# Antibody substitutions at the surface of an archaeal tetratricopeptide repeat protein

Target, an archaeal tetratricopeptide repeat protein or one domain of it: MTGLFGKKSNKKESSVRNQMKELRKLVKDKQYDKAIKVGDGILRKTPHNHDVHFIIGGIYYMRGKLKTALIHFDEALKIGEYDPDVLLLKANAHFKLGQIKDSIASCEKLKEIDPKNKSLKELESKIQQRNKN

Starting antibody Fv: VH: EVQLQESGPSLVKPSQTLSLTCSVTGDSITSNFWSWIRKFPGNKLEYMGYINSSGSTYYHPSLKSRISITRDTSKNQHYLQLSSVTTEDTATYYCANYYLDYWGEGTLVTVSA VL: DIVLTQSPATLSVTPGDSVSLSCRASQSVKMALHWYQQKSHESPRLLIKYAFELMSGIPSRFSGSGSGTDFTLSINSVETEDFGMYFCQQSSKILYTFGGGTKLEIK

Predicted starting complex, target first:
């Protein structure tokens, strides 16, 4: 009995484990189109996979697909609410989209764990300058 | 690869200050958050607090009056100080990163007269 | 503080058995629940993050499930190297807390 139950579970997790290795290698090699395809495959099996959302969101962010990136960052933050890297990316994405209220909200969340973050201070300065103009 | 190693005295007398060093290699201490955790006899783990990339700290509320976490960026080290120790502070002390996926080897500190 | 209650406290098994370890949270931690192994004379080792995400280098016989308040770590066909302490930990709040642990020991 245990073999059958464990066999099914191990097969799913082994497949995702191998796909995660492939995803990280593709990102390291800057093969982003292939990385997105592999990441989407992982998310079909494990839709609440924090690291895949973080990685794929980062790729879309670098490519200027900010709305798509935010979908992934929001999924990652549902899983890891106090992830400083994702919070900063979300704040910057909202800022670049002109969504200043949402950018400020992400900054305020990050301040709960890193009130003196240098990148946060730089973003807040840009927000303040934009509001003056 | 990030590696962490704790060091400091293994025996501390009651009422004194426990002082430990965490040495970090493979990453800069200004690039991450760094945690202290302790494990009591009986296998109870307690998160003590962190120092973040900017040098700001967070402390467990029960330790807030006695704990200090500091750093020396030139040595790539961060430090734990716990003042006014009692025998209840006897534990194995670990340093780790924020995500708790990298841990030091741990160092046992005994508080005894 | 979020209290994590692990059960059973001790689990005695023979290599080859399959086991499940429970972690219950006093309030929802959503998916922010992580599992650690600690063998004698070693540091804790992260096995699974965010309820089910298996860390690199961890054998596929380990798996995690659950969300909210009820979480399970499963080990299919326990090996001799698996004996030791297992802890859950939550990161849904700034103050991290750990469960009391389950000791997995040879029968």
């Amino acid at each position: 009995m245990t073999g059958l139950f464990g066999k099914k579970s191990n097969k799913k997790e082994s497949s995702v484990r191998n796909q995660m290795k492939e995803l990280r290698k593709l990102v390291k090699d800057k093969q982003y189109d292939k990385a997105i395809k592999v990441g989407d495959g992982i998310l079909r099996k494990t839709p609440h996979n924090h690291d895949v959302h973080f990685i794929i969101g980062g790729i879309y962010y670098m490519r200027g697909k900010l709305k798509t990136a935010l979908i992934h960052f929001d999924e990652a933050l549902k899983i890891g609410e106090y992830d400083p890297d994702v919070l900063l990316l979300k704040a910057n994405a909202h800022f670049k989209l002109g969504q200043i209220k949402d950018s400020i909200a992400s900054c305020e969340k990050l301040k709960e764990i890193d009130p003196k973050n240098k990148s946060l201070k730089e973003l807040e300065s840009k927000i303040q300058q934009r509001n003056k103009n | 690869e990030v590696q962490l190693q704790e060091s400091g005295p293994s025996l501390v007398k009651p009422s004194q200050t426990l002082s430990l060093t965490c040495s970090v290699t493979g990453d800069s201490i200004t690039s991450n958050f760094w945690s202290w955790i302790r494990k009591f006899p009986g296998n109870k783990l307690e998160y003590m607090g962190y120092i973040n990339s900017s040098g700001s700290t967070y402390y467990h509320p029960s330790l807030k009056s006695r704990i200090s976490i500091t750093r020396d960026t030139s040595k790539n080290q961060h430090y734990l100080q716990l003042s006014s120790v009692t025998t209840e502070d006897t534990a194995t002390y670990y340093c780790a990163n924020y995500y708790l996926d990298y841990w030091g080897e741990g160092t046992l500190v005994t508080v005894s007269a | 503080d979020i209290v994590l209650t692990q059960s059973p406290a001790t689990l005695s098994v023979t290599p080859g058995d399959s086991v499940s370890l429970s972690c219950r949270a006093s309030q929802s931690v959503k998916m922010a629940l992580h599992w650690y192994q600690q063998k004698s004379h070693e540091s804790p080792r992260l096995l699974i993050k965010y309820a089910f995400e298996l860390m690199s280098g961890i054998p596929s016989r380990f798996s995690g499930s659950g969300s909210g308040t009820d979480f399970t770590l499963s080990i299919n066909s326990v090996e001799t190297e698996d004996f030791g302490m297992y802890f859950c930990q939550q990161s849904s709040k700034i103050l991290y807390t750990f469960g009391g642990g389950t000791k997995l020991e040879i029968k």

Numbering runs sequentially along each chain. Antibody residues are marked heavy or light, and unmarked residues belong to the target.

The site spans several helices and their connecting loops. The heavy chain meets the acidic Y82–P84 stretch and I113–K116. The light chain covers T46–D51 and I79–G80, reaching out to E13 and R17, while light I94 rests against Y82, E112 and I113.

All structures and effects here are computed, and none is confirmed by experiment. Each variant is built on the incumbent, the best design so far.

## The central tyrosines and the CDR-H2 edge

Benchmarked against the starting design, the variant with heavy S54N, heavy Y98H and light Y50F ranks far lower for predicted binding. In the incumbent, heavy S54 hydrogen-bonds to D114, heavy Y98 bonds to the Y82 backbone and leans on P84, and light Y50 covers H50, I79 and G80. The variant has no reliable pose, so the loss cannot be traced to any one substitution.

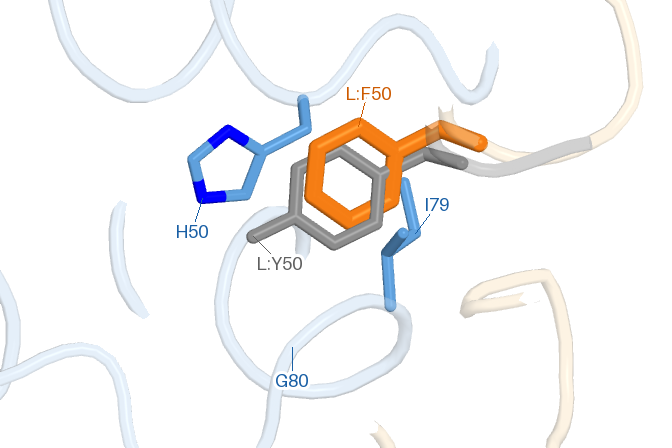
Light Y50F beside target H50, I79 and G80, with the old side chain gray, the new one orange and target residues blue. Only one of the repeated predictions is pictured each time, with dashes for its possible hydrogen bonds; the text goes by what most predictions agree on, which may be fewer bonds.

The heavy S56I change hurts predicted binding. The CDR-H2 serine sits against P115, whereas the isoleucine lies against D40 and R44 in a different pose. A branched, nonpolar side chain may fit poorly beside the polar loop around P115.

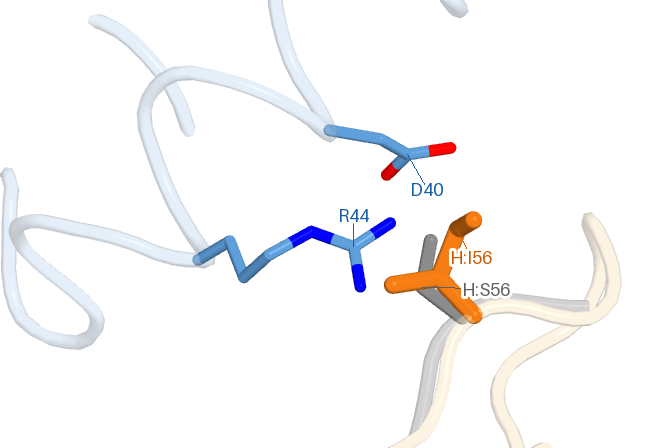
Heavy S56I near target D40 and R44, with the old binder laid onto the new pose.

For the variant with heavy Y98F, light L54F and light S92E, the modelled interface binds worse. Heavy F98 keeps the P84 contact but lacks the hydroxyl that bonds to Y82. Light F54 rests on R17, which the leucine only grazes, and the light P59 backbone gains a bond to R17. Light E92 brings negative charge near E81, and light I94 loses E112. The missing bond and the repulsion plausibly outweigh the gains.

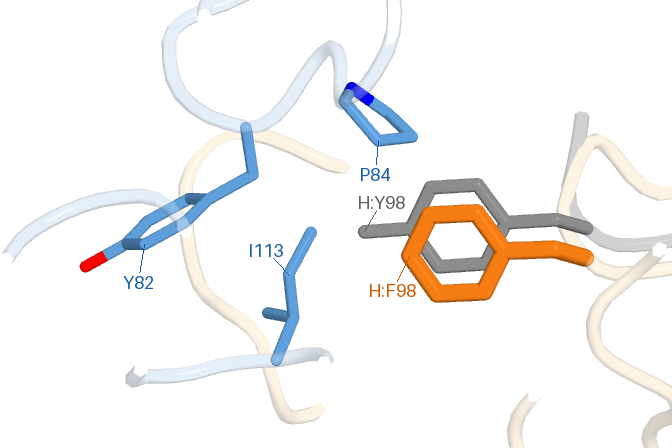
Heavy Y98F with target Y82, P84 and I113.

Predicted binding after heavy S56Q, light K49Y and light E53Y is about on par with the incumbent's. The pose, however, differs. Heavy Q56 leaves P115 for D40 and R44, light Y49 trades a salt bridge with D51 for a hydrogen bond to D102, and light Y53 moves from N49–D51 to A105. The tie therefore says little about how these residues suit the original site, and the starting design stays.

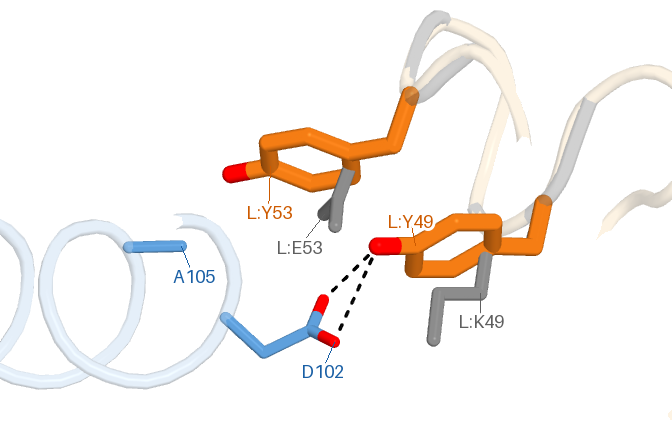
Light E53Y and light K49Y near target D102 and A105, with the old binder laid onto the new pose.

## CDR-H3 and CDR-L3 around Y82

Introduced together, heavy Y98V and light S92R give a predicted affinity that is severely compromised. No dependable pose emerges. Valine lacks the reach and hydroxyl that heavy Y98 uses at Y82 and P84. Arginine might seem a good partner for E81, which light S92 only brushes, but any benefit is hidden in this pairing.

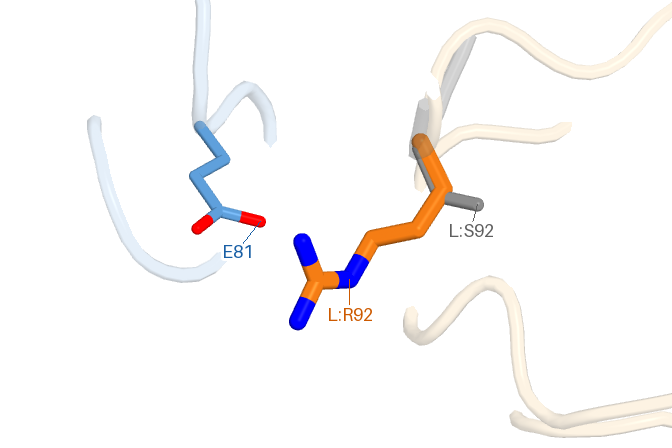
Light S92R near target E81, with the variant laid onto the earlier design's pose.

With heavy Y99R and light I94V, the modelled grip on the target is far looser than before. The substitutions remove a tyrosine that hydrogen-bonds to D83 and shorten the side chain touching Y82, E112 and I113. The pose is too uncertain to show what the new residues do or which is responsible.

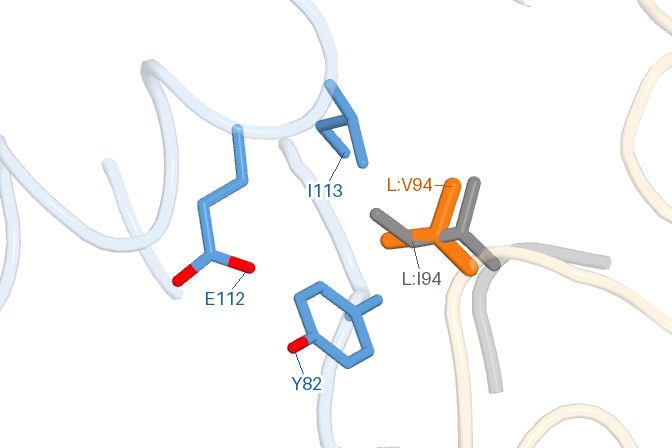
Light I94V with target Y82, E112 and I113.

## CDR-H2 and CDR-L2

Benchmarked against the incumbent, the variant with heavy Y50L, heavy N52A and light Y50N ranks lower for predicted binding. Heavy L50 loses steady contact with the target, and heavy A52 touches D114 without hydrogen bonding, so neither holds the I113 backbone any longer. Light N50 keeps I79 but gives up H50 and G80, and light E53 loses part of its hold on H50 and D51. A new bond from heavy S56 to the K116 backbone apparently cannot compensate.

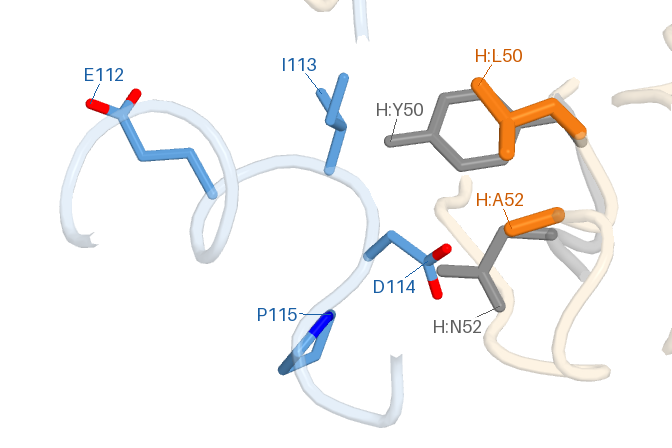
Heavy N52A and heavy Y50L beside target E112, I113, D114 and P115.

The light L54E change helps predicted binding. Where the CDR-L2 leucine only skims R17, glutamate forms a salt bridge with it. That pairing seems to outweigh the like charge of nearby E13. This variant becomes the incumbent, and light E54 is carried forward.

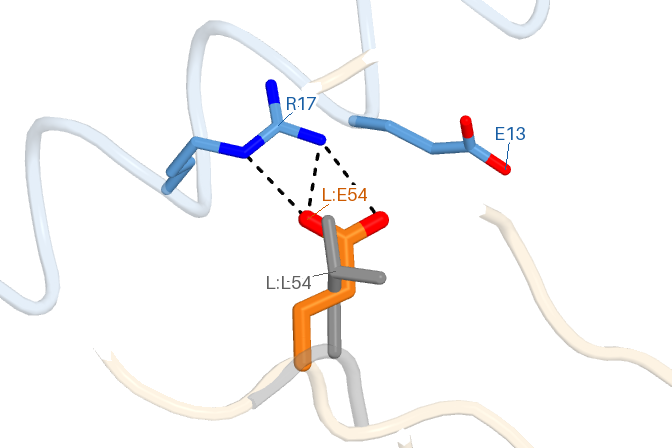
Light L54E with target E13 and R17.

## The I113–N117 stretch and the light-chain contacts

For the light I94L variant, the modelled interface binds worse. Leucine still meets Y82 and I113 but no longer reaches E112. The two side chains have the same size and similar hydrophobicity, so isoleucine's shape probably makes the difference.

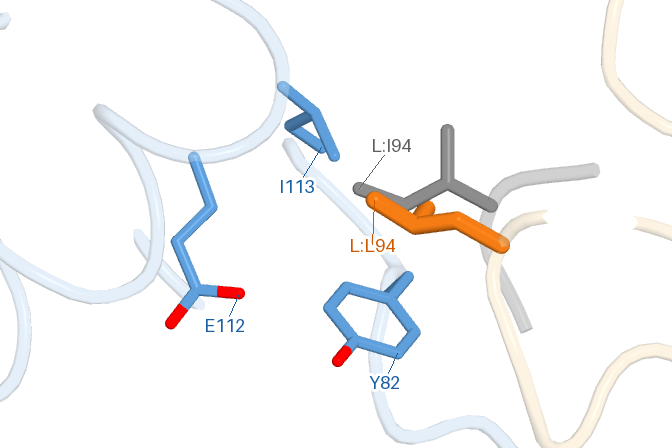
Light I94L with target Y82, E112 and I113.

Predicted binding after heavy S53L, light M31V and light K93W is worse than the incumbent's. Heavy L53 gives up the serine's hydrogen bond to D114 and only grazes D114 and N117. Light V31 settles against I79, which the methionine now scarcely meets, while light W93 remains as marginal to Y82 as the lysine. Light I94 again loses E112. The lost contacts may explain the decline, though no substitution is isolated.

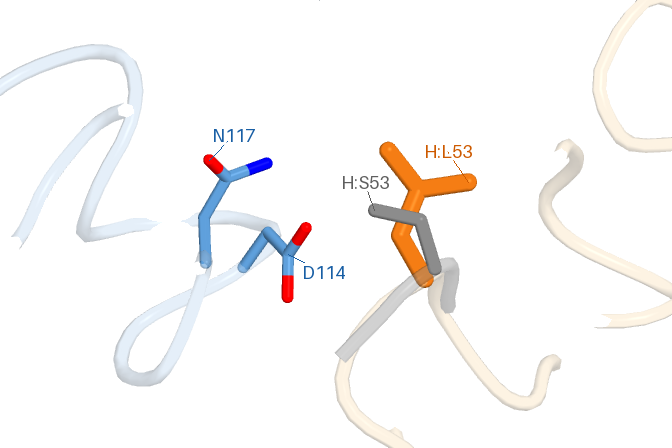
Heavy S53L near target D114 and N117.

Introduced into the incumbent, heavy S53Y, light E54V and light I94N give a predicted affinity that is sharply reduced. They replace a small hydrogen-bonding partner of D114 with a bulky ring, remove the charge paired with R17, and make a hydrophobic contact residue polar. Each could contribute, and there is no trustworthy pose to separate them.

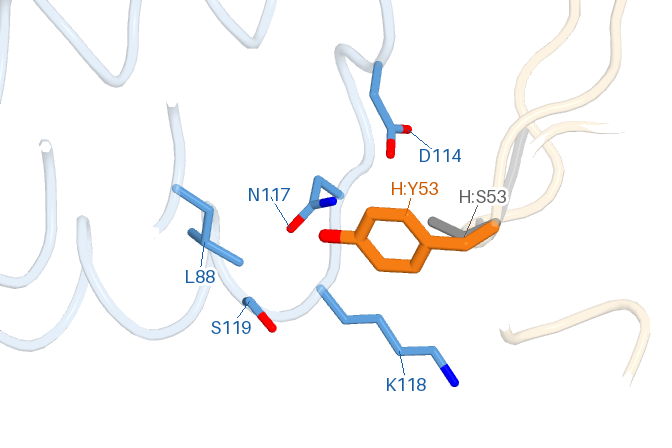
Heavy S53Y near target L88, D114, N117, K118 and S119, with the variant laid onto the earlier design's pose.

## The H48–D51 and D83–D85 patches with CDR-H2

With heavy F33L, light Y50R and light F52G, the computed grip is much looser than before. Light R50 keeps H50 and I79 and adds salt bridges to D51 and E81. However, heavy L33 only skims P84 and D114, where the phenylalanine lies firmly against both and I113, and light G52 abandons T46, H48 and N49. The pose shifts, breaking bonds from heavy N52 to I113, heavy S54 to D114 and light E53 to D51. Charge pairing seems a poor substitute for the lost aromatic surface.

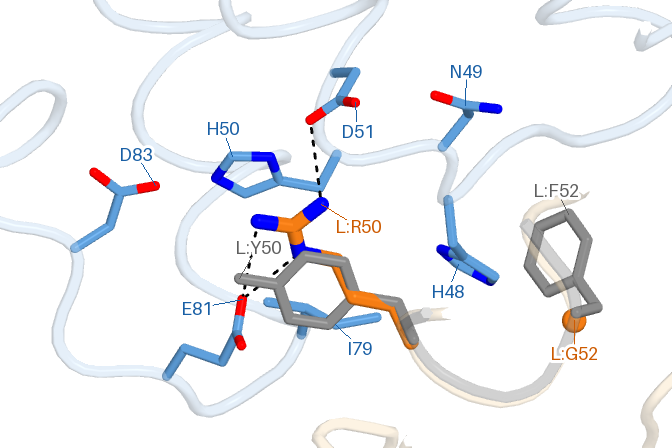
Light Y50R and light F52G with target H48, N49, H50, D51, I79, E81 and D83.

Benchmarked against the incumbent, the variant with heavy T30R and heavy Y99R ranks higher for predicted binding. Heavy R99 turns the hydrogen bond with D83 into a salt bridge, while heavy R30, like the threonine, makes no lasting contact. CDR-H2 also rearranges: heavy S56 gains bonds to D114 and the K116 backbone, heavy N52 releases I113, and heavy S53 releases D114. Heavy Y99R also appears in the much weaker variant with light I94V, so its effect may depend on context. Both arginines are carried forward.

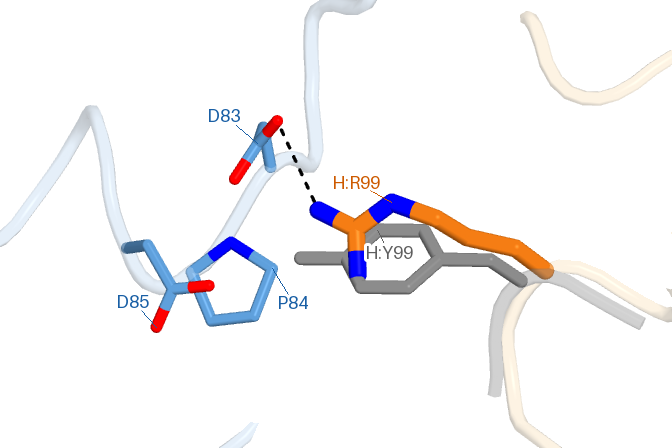
Heavy Y99R with target D83, P84 and D85.

The combination of heavy N52L, heavy S56H and light S92D greatly hurts predicted binding. Heavy L52 touches D114 but cannot hydrogen-bond to it, and heavy H56 trades its predecessor's bonds to D114 and K116 for contact with P115. Light D92 places like charge near E81, and light Y50 loses G80. Light K30 gains a salt bridge to E81 and light M31 meets I79, but the dismantled bonds around D114 probably matter more.

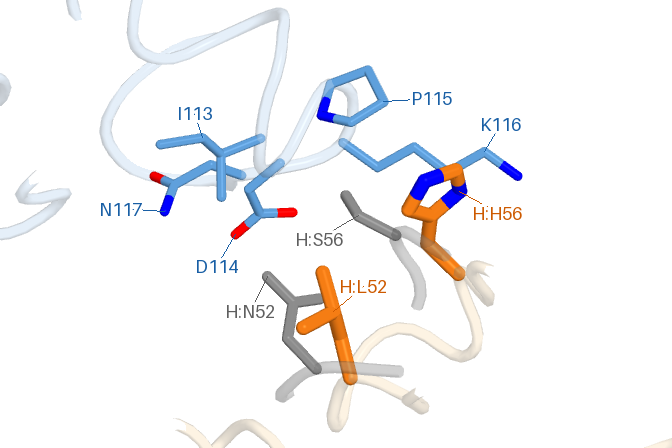
Heavy S56H and heavy N52L along target I113, D114, P115, K116 and N117.

For the variant with heavy N52S, heavy R99Y and light M31L, the modelled interface binds better. Heavy S52 keeps the hydrogen bond to D114, and light L31 rests against both H48 and I79 where the methionine only brushes I79. The restored heavy Y99 gives up the salt bridge but hydrogen-bonds to D83 and D85. Heavy R30 now lies against F54 and forms salt bridges with both aspartates. The gain may come from this fuller coverage of the acidic patch, though credit cannot be divided. All three substitutions are kept.

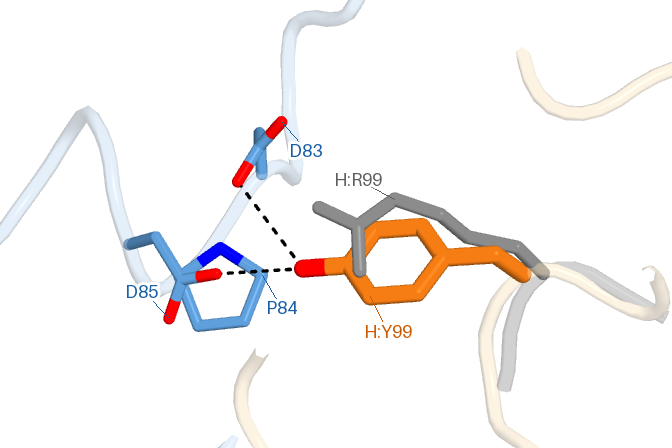
Heavy R99Y with target D83, P84 and D85.

## The resulting interface

This last variant is the best overall, with a confidently modelled interface and far better predicted binding than the start. It differs by heavy T30R, heavy N52S, light M31L and light L54E.

Final design: VH: EVQLQESGPSLVKPSQTLSLTCSVTGDSIRSNFWSWIRKFPGNKLEYMGYISSSGSTYYHPSLKSRISITRDTSKNQHYLQLSSVTTEDTATYYCANYYLDYWGEGTLVTVSA VL: DIVLTQSPATLSVTPGDSVSLSCRASQSVKLALHWYQQKSHESPRLLIKYAFEEMSGIPSRFSGSGSGTDFTLSINSVETEDFGMYFCQQSSKILYTFGGGTKLEIK

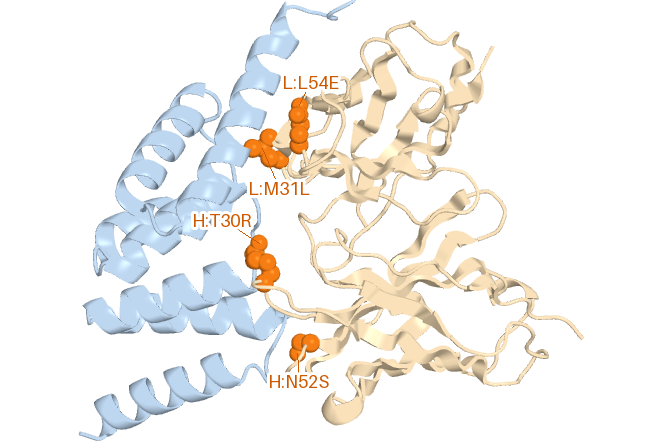
The whole final complex, with the target pale blue, the binder pale orange and side chains that differ from the start as orange spheres.

## What the target wants

The predictions favor complementary charge at the edges: glutamate at light 54 for R17, the only gain isolated to a single substitution, and arginine at heavy 30 with tyrosine at heavy 99 for D83 and D85. Around D114–K118 they favor small hydrogen-bonding side chains, notably serines at heavy 52, 54 and 56.

Between these regions, the favored designs keep their aromatics: heavy F33, Y50 and Y98 at Y82, P84 and I113, and light Y50 and F52 at T46–H50 and I79. Light K49 and E53 hold the H50–D51 segment. Light 94 prefers isoleucine even to leucine, and leucine at light 31 fits against H48 and I79.

The predictions argue against bulky or nonpolar replacements for the small polar residues of CDR-H2, stripping away the aromatic contacts, and acidic residues at light 92 beside E81. Most of these cautions rest on combined substitutions, so they are less certain for any one position.